# Editing a Minibinder Against Profilin

Target, profilin from a grass of the PACMAD clade: MSWQTYVDEHLLCAIDGQRLTAAAILGHDGAVWAQSDAFPQVKPEEISAIMNDFSEPGSLAPTGLYLGGTKYMVIQGEPGAVIRGKKGPGGVTIMKTNLSIIIGIYEEPMTPGQCNMVVERLGDYLVEQGF

Starting binder, 69 residues: RNLAEEPGELPEYVFLVLKRRWRRAGLTSPEAFRPFFRAFLEELYGPDFAAEFFREYPGFYRELWRRLQ

Modelled complex:
Amino acid sequence: MSWQTYVDEHLLCAIDGQRLTAAAILGHDGAVWAQSDAFPQVKPEEISAIMNDFSEPGSLAPTGLYLGGTKYMVIQGEPGAVIRGKKGPGGVTIMKTNLSIIIGIYEEPMTPGQCNMVVERLGDYLVEQGF
Amino acid sequence: RNLAEEPGELPEYVFLVLKRRWRRAGLTSPEAFRPFFRAFLEELYGPDFAAEFFREYPGFYRELWRRLQ
Repeated sequence: MSWQTYVDEHLLCAIDGQRLTAAAILGHDGAVWAQSDAFPQVKPEEISAIMNDFSEPGSLAPTGLYLGGTKYMVIQGEPGAVIRGKKGPGGVTIMKTNLSIIIGIYEEPMTPGQCNMVVERLGDYLVEQGF
Repeated sequence: RNLAEEPGELPEYVFLVLKRRWRRAGLTSPEAFRPFFRAFLEELYGPDFAAEFFREYPGFYRELWRRLQ
């Protein structure tokens, strides 16, 4: 299964009738393995800051989480594994795997819990597969 | 036996998420797991769904607890 198929069929699929607005799978270095058409063009410093928070949990909270210049307020995640952000009627879930990060961006009516499940179920599956 | 537990089974991909979150929580008893699982369902499907699930399948959390061991 290609990385683009993971994005198109497993991240952008419906969960209870709702879909992510945008999704991507990146290497830890920020290289795009696959992304949806609507996924923002992320900056290297944004990815570095995300990876630093996975190593030193809480480092993003004072400054915010940025994706493509868009700022999200950092909310409760799972230290070393999941970073979550909120912006108005939308938000983002980022899960770290052994080799990648999985990013899902949502807007209402999708709920934060639905976004978390879509991202985390793929992430947990990839970890099980050694990725 | 009062209730059928099979109709309330979690999809495998949801179980994997539950398993990771459970492992990080460090729970040691099914009694501690019960409110954790309820919160998990509330996050995923909302509080009304979770309440109805527990009403229809009150023993299901014990089966999940055994499966997680």

The site centered on a target helix that presented a nonpolar patch at G113 and M117, followed by the charged E120, R121, D124 and E128. A nearby target loop supplied E78 and P79. The binder's first helix lay along this surface, while its second covered target G113, N116 and M117.

All structures and effects described here came from comparing computed models, and none was measured. Each step edited the best binder so far, called the parent sequence.

## Step 1: F40L/E43T

In the binder's second helix, F40 rested on target M117, while E43 touched target G113 and hydrogen-bonded to target N116. The prediction was that F40L/E43T greatly weakened binding. No reliable placement emerged, and the pair was dropped. The shorter side chains may have fallen short of their partners, although their effects could not be separated.

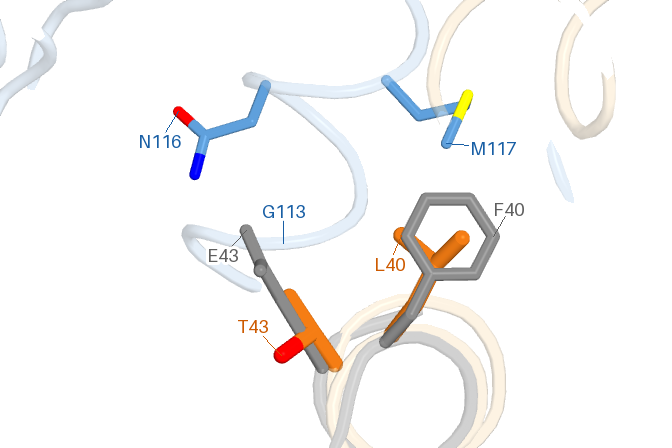
F40L/E43T on the parent's pose near target G113, N116 and M117, with old side chains gray, new ones orange and target residues blue. Each close-up shows one of several predicted models, with close polar atoms joined by dashes; the text counts only contacts that most of the models share.

## Step 2: L44F

Binder L44, also in the second helix, contacted target M117. Introduced into this binder, L44F was a predicted improvement for binding, and it entered the parent sequence. The phenylalanine kept that contact and also reached target G113 and N116. Glycine leaves a helix surface exposed, and a broad ring probably covered it better than leucine did.

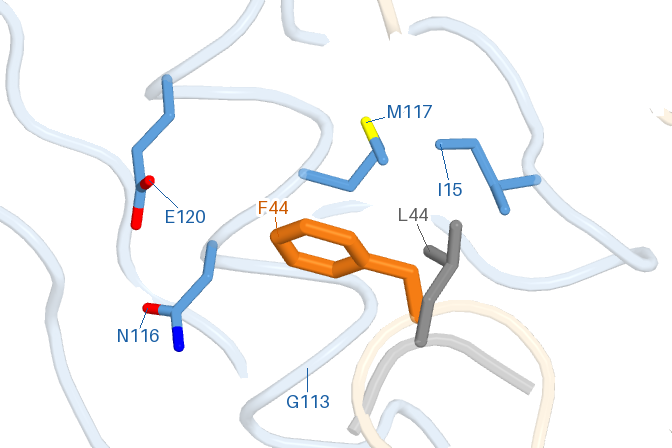
L44F with target I15, G113, N116, M117 and E120.

## Step 3: L3Y/F53Q

Neither L3, in the binder's opening loop, nor F53, in its third helix, touched the target consistently. In silico, L3Y/F53Q sharply lowered the expected affinity, so the parent sequence stood. The complex could not be modelled with confidence, and the earlier contacts offered no explanation.

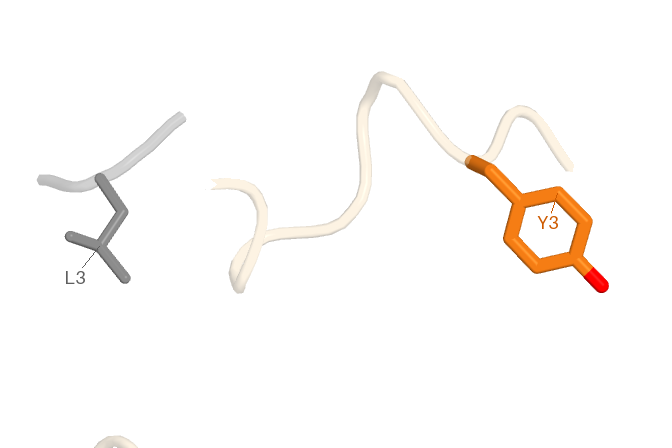
L3Y on the parent's pose, with no target residue close enough to draw.

## Step 4: F53Q

This step changed only binder F53, which had no regular partner on the target. The computed verdict on F53Q was a much worse binder, with no dependable pose, and it was set aside. This edit alone could therefore account for step 3. The ring may have supported the packing of the binder's own helices in this particular sequence, but the interface contacts could not show that.

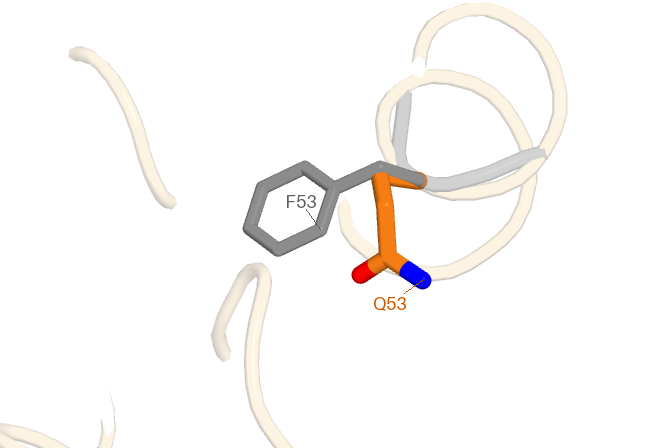
F53Q on the parent's pose, with no target residue within drawing range.

## Step 5: R21H/F44P

R21, in the binder's first helix, formed salt bridges with target E78 and E120, despite lying near the positive target R84. Binder F44 covered target G113, N116 and M117. With R21H/F44P, the modelled complex seemed far more loosely bound, and neither edit was kept. Its geometry was unresolved, but both edits were suspect: histidine is short and mostly uncharged, and proline disrupts helical hydrogen bonding.

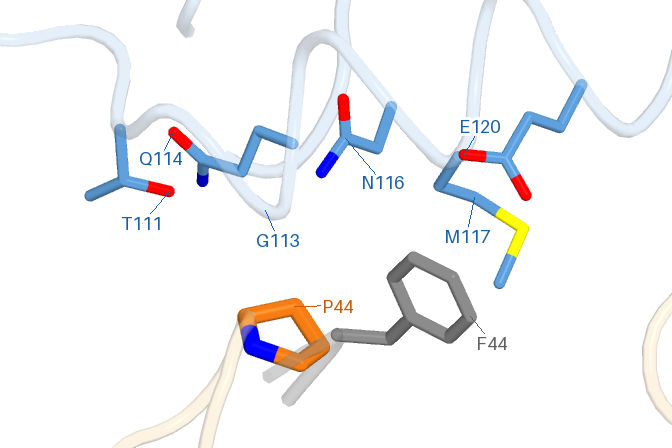
F44P on the parent's pose near target G113, Q114, N116 and M117.

## Step 6: L16K/V17R

In the binder's first helix, L16 lay against target D124, and V17 against target E120 and R121. Judged by the prediction, L16K/V17R was a large loss for binding and was discarded. The binder found no clear position. Charged residues also have nonpolar stems, which leucine and valine probably suited, and the new arginine may have crowded or repelled target R121.

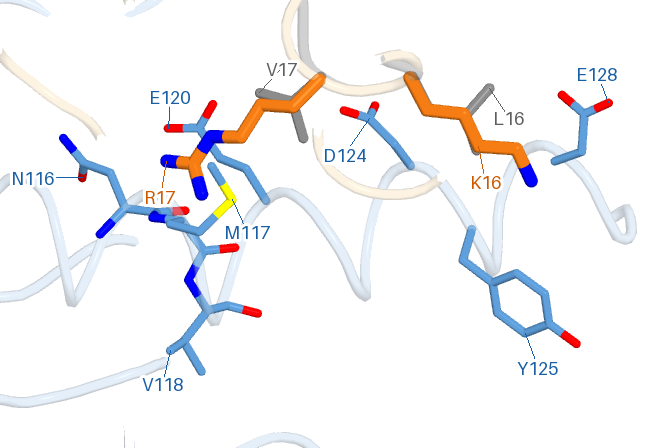
L16K/V17R on the parent's pose near target M117, E120, D124 and E128.

## Step 7: R20V/R21A

Binder R20 made salt bridges with target E78, E120 and D124 and leaned on target M95. Binder R21 shared the two glutamates. The expectation from modelling was that R20V/R21A severely weakened binding, so both arginines stayed. No trustworthy pose remained, plausibly because small nonpolar side chains left the target's acidic cluster without countercharges.

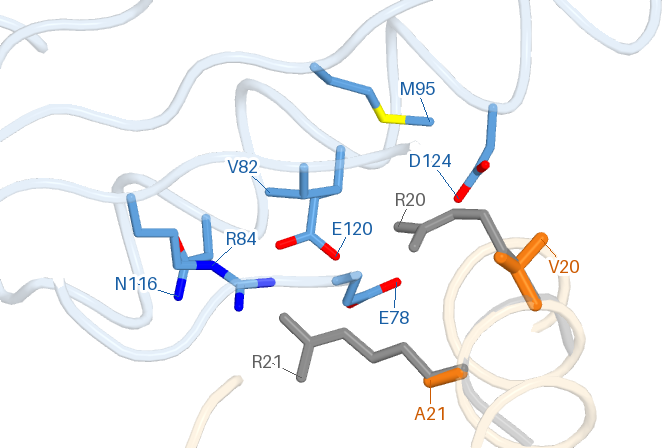
R20V/R21A on the parent's pose near target E78, M95, E120 and D124.

## Step 8: E5R

E5 sat in the binder's opening loop without a lasting target contact. Placed in the parent sequence, E5R was a roughly neutral change for predicted binding and was not adopted. The arginine found no steady partner either, which probably explained why reversing the charge mattered so little.

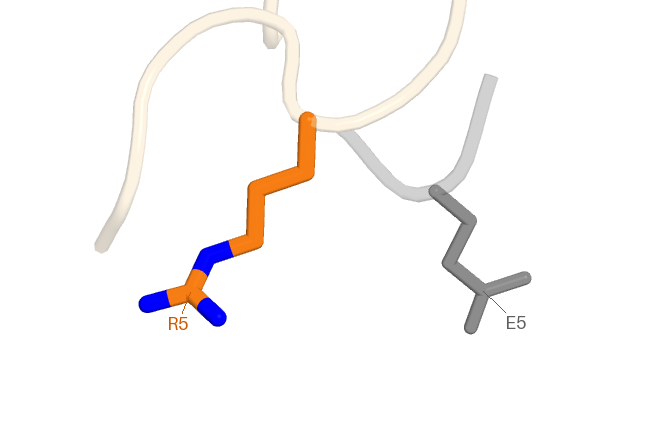
E5R with the parent laid onto the new pose and no target residue close enough to draw.

## Step 9: L16E

Binder L16, which rested against target D124, was now edited alone. By calculation, L16E lowered affinity drastically, and leucine was retained. The variant had no well-defined pose. A carboxylate would likely be repelled by target D124 and E128, and the loss of nonpolar packing may also have counted, as it might have with lysine in step 6.

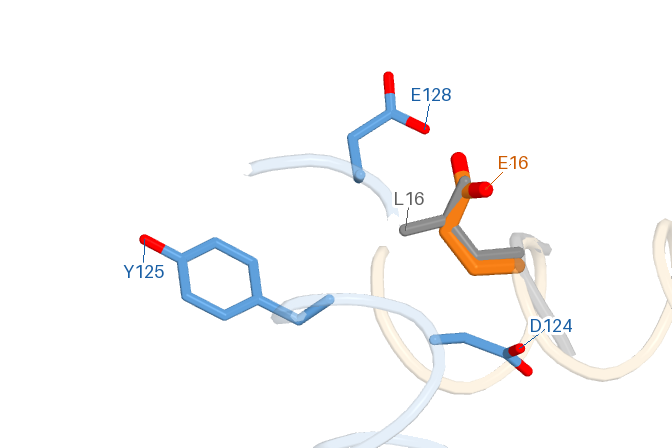
L16E on the parent's pose near target D124, Y125 and E128.

## Step 10: Y13L/F53Q

Y13, in the binder's first helix, touched target R121, while binder F53 had no steady contact. Y13L/F53Q gave a better predicted binder, and both edits joined the parent sequence.

Binder L13 now met target Y125, binder Y45 gained a contact with target M117, and binder Q53 stayed unengaged. Only Y13L distinguished this variant from that of step 4, so it made the difference when Q53 was present. The smaller leucine perhaps let the helices settle differently, although the contacts did not explain why glutamine was now tolerated.

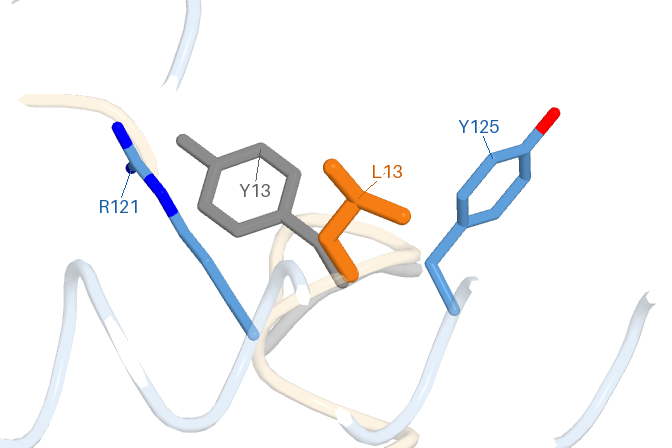
Y13L with target R121 and Y125.

## Step 11: R20N/R21Q

Binder R20 and R21 still paired with target E78 and E120, and the former also reached target D124 and M95. With R20N/R21Q, the computed complex appeared much more loosely held, and the parent sequence was unchanged. No convincing arrangement was found. Amides can hydrogen-bond but are neutral, so this result and step 7 suggested that the site needed arginine's charge, its reach or both.

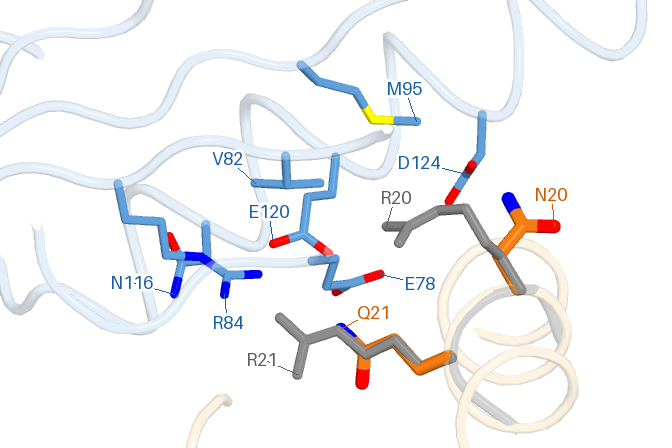
R20N/R21Q on the parent's pose near target E78, R84, E120 and D124.

## Step 12: R1K/R21D

R1, at the binder's amino terminus, formed a salt bridge with target D16, and binder R21 bridged target E78 and E120. As modelled, R1K/R21D was a heavy loss for binding and was rejected. The pose was too uncertain to yield contacts. Lysine preserved the charge at position 1, so an aspartate facing two target glutamates was the likelier cause, though neither edit was tested alone.

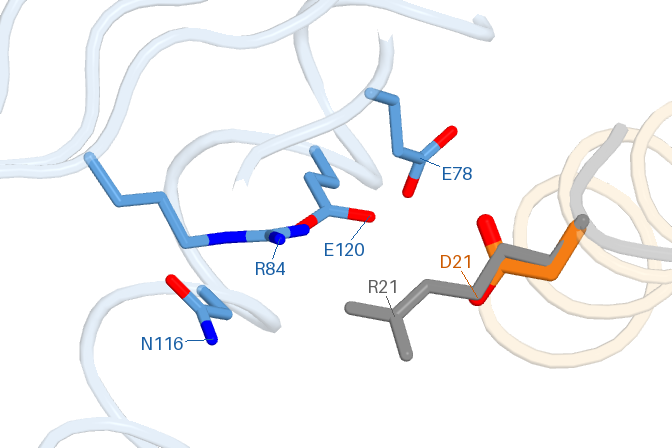
R21D on the parent's pose near target E78, R84, N116 and E120.

## Step 13: R1F/F44D

Binder R1 paired with target D16, and binder F44 lay over target N116 and M117. The forecast was that R1F/F44D weakened binding, and it was not carried forward.

Binder F1 had no stable partner, while D44 touched only target M117. Binder E43 lost its hydrogen bond to target N116 but escaped the like charge of target E120, and binder Y45 left target M117. New contacts, from binder V14 and V17 to target M117 and from binder L16 to target E128, apparently did not compensate. Either the lost salt bridge or a charge on the nonpolar patch could have been responsible.

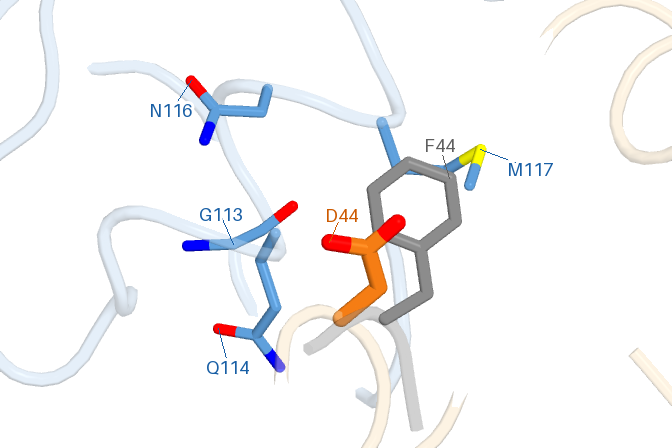
F44D with target G113, Q114, N116 and M117.

## Step 14: R24V/E43L

R24, in the binder's first helix, formed a salt bridge with target E78 and a hydrogen bond to the backbone of target P79. Binder E43 hydrogen-bonded to target N116, close to the similarly charged target E120. In this binder, R24V/E43L was a major setback for predicted binding and was dropped.

The binder shifted, with V24 disengaged and L43 only grazing target R84, G113 and N116. Binder L16, R20 and R21 lost their links to target D124, E78 and E120, respectively. One or both of the replaced polar residues had probably helped hold the binder in register.

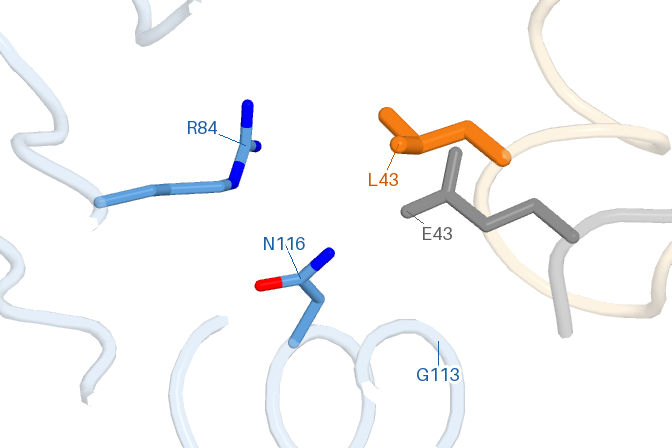
E43L with target R84, G113 and N116.

## Step 15: L3Y/E5R

Binder loop residues L3 and E5 both lacked persistent target contacts. In silico, L3Y/E5R raised the predicted affinity, and the pair passed into the parent sequence.

Binder Y3 settled against target I15, M117 and R121, binder L16 gained target E128, and binder R5 remained free. The tyrosine ring plausibly extended the packing around target M117. The neutral result for E5R in step 8 supported that reading, although it came from an earlier parent sequence. In step 3, F53Q may have masked any benefit.

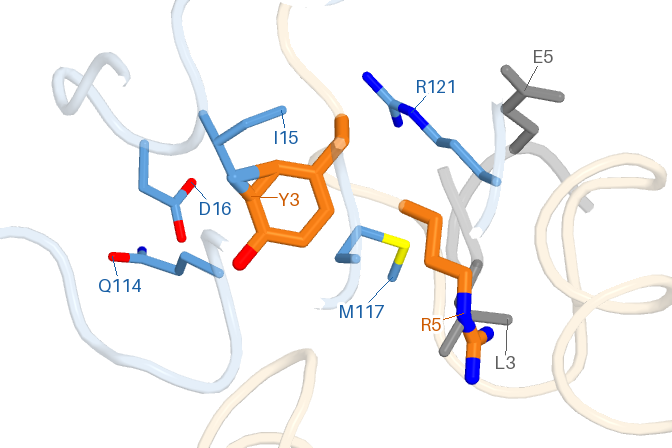
L3Y/E5R with the parent laid onto the new pose, near target I15, D16, M117 and R121.

## Step 16: V17R/R21Y

Binder V17 sat against target E120 and R121, and binder R21 bridged target E78 and E120. The predicted result of V17R/R21Y was a far worse binder, which was not kept. It had no credible pose. Tyrosine could not form the salt bridges, and arginine may have been too large for position 17, but the blame could not be divided.

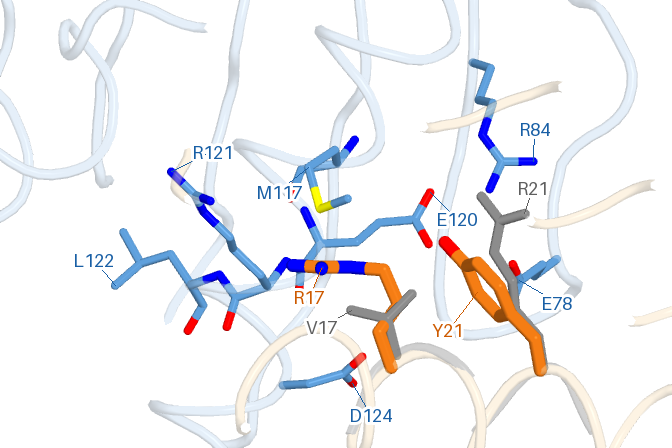
V17R/R21Y on the parent's pose near target E78, R84, E120 and R121.

## The resulting design

The best design came from step 15. It carried L3Y/E5R/Y13L/L44F/F53Q, had a confidently modelled interface and ranked far above the start in predicted binding.

Final binder: RNYAREPGELPELVFLVLKRRWRRAGLTSPEAFRPFFRAFLEEFYGPDFAAEQFREYPGFYRELWRRLQ

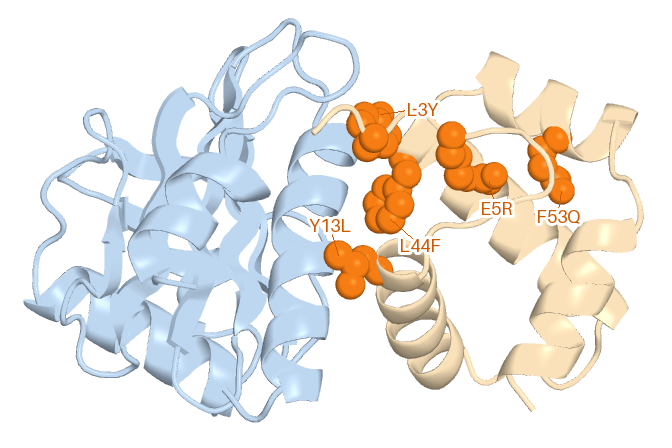
The final complex, with the target pale blue, the binder pale orange and the side chains of L3Y/E5R/Y13L/L44F/F53Q as orange spheres.

## What this target wants from a binder

The predictions favored long, positive side chains at binder positions 20 and 21, facing the acidic cluster of target E78, E120 and D124. They also favored keeping binder R24 beside target E78 and binder E43 bonded to target N116. Around target M117, the preferred surface was aromatic or nonpolar, supplied by binder Y3, V14, F44 and Y45. Aliphatic side chains at binder positions 13, 16 and 17 suited the target helix from E120 to E128.

The models argued against an acid at binder position 16 and against F53Q without Y13L. On the less direct evidence of paired edits, they also disfavored replacing the binder's central arginines, shortening F40 and E43 together, or placing lysine at 16, arginine at 17, or proline or aspartate at 44.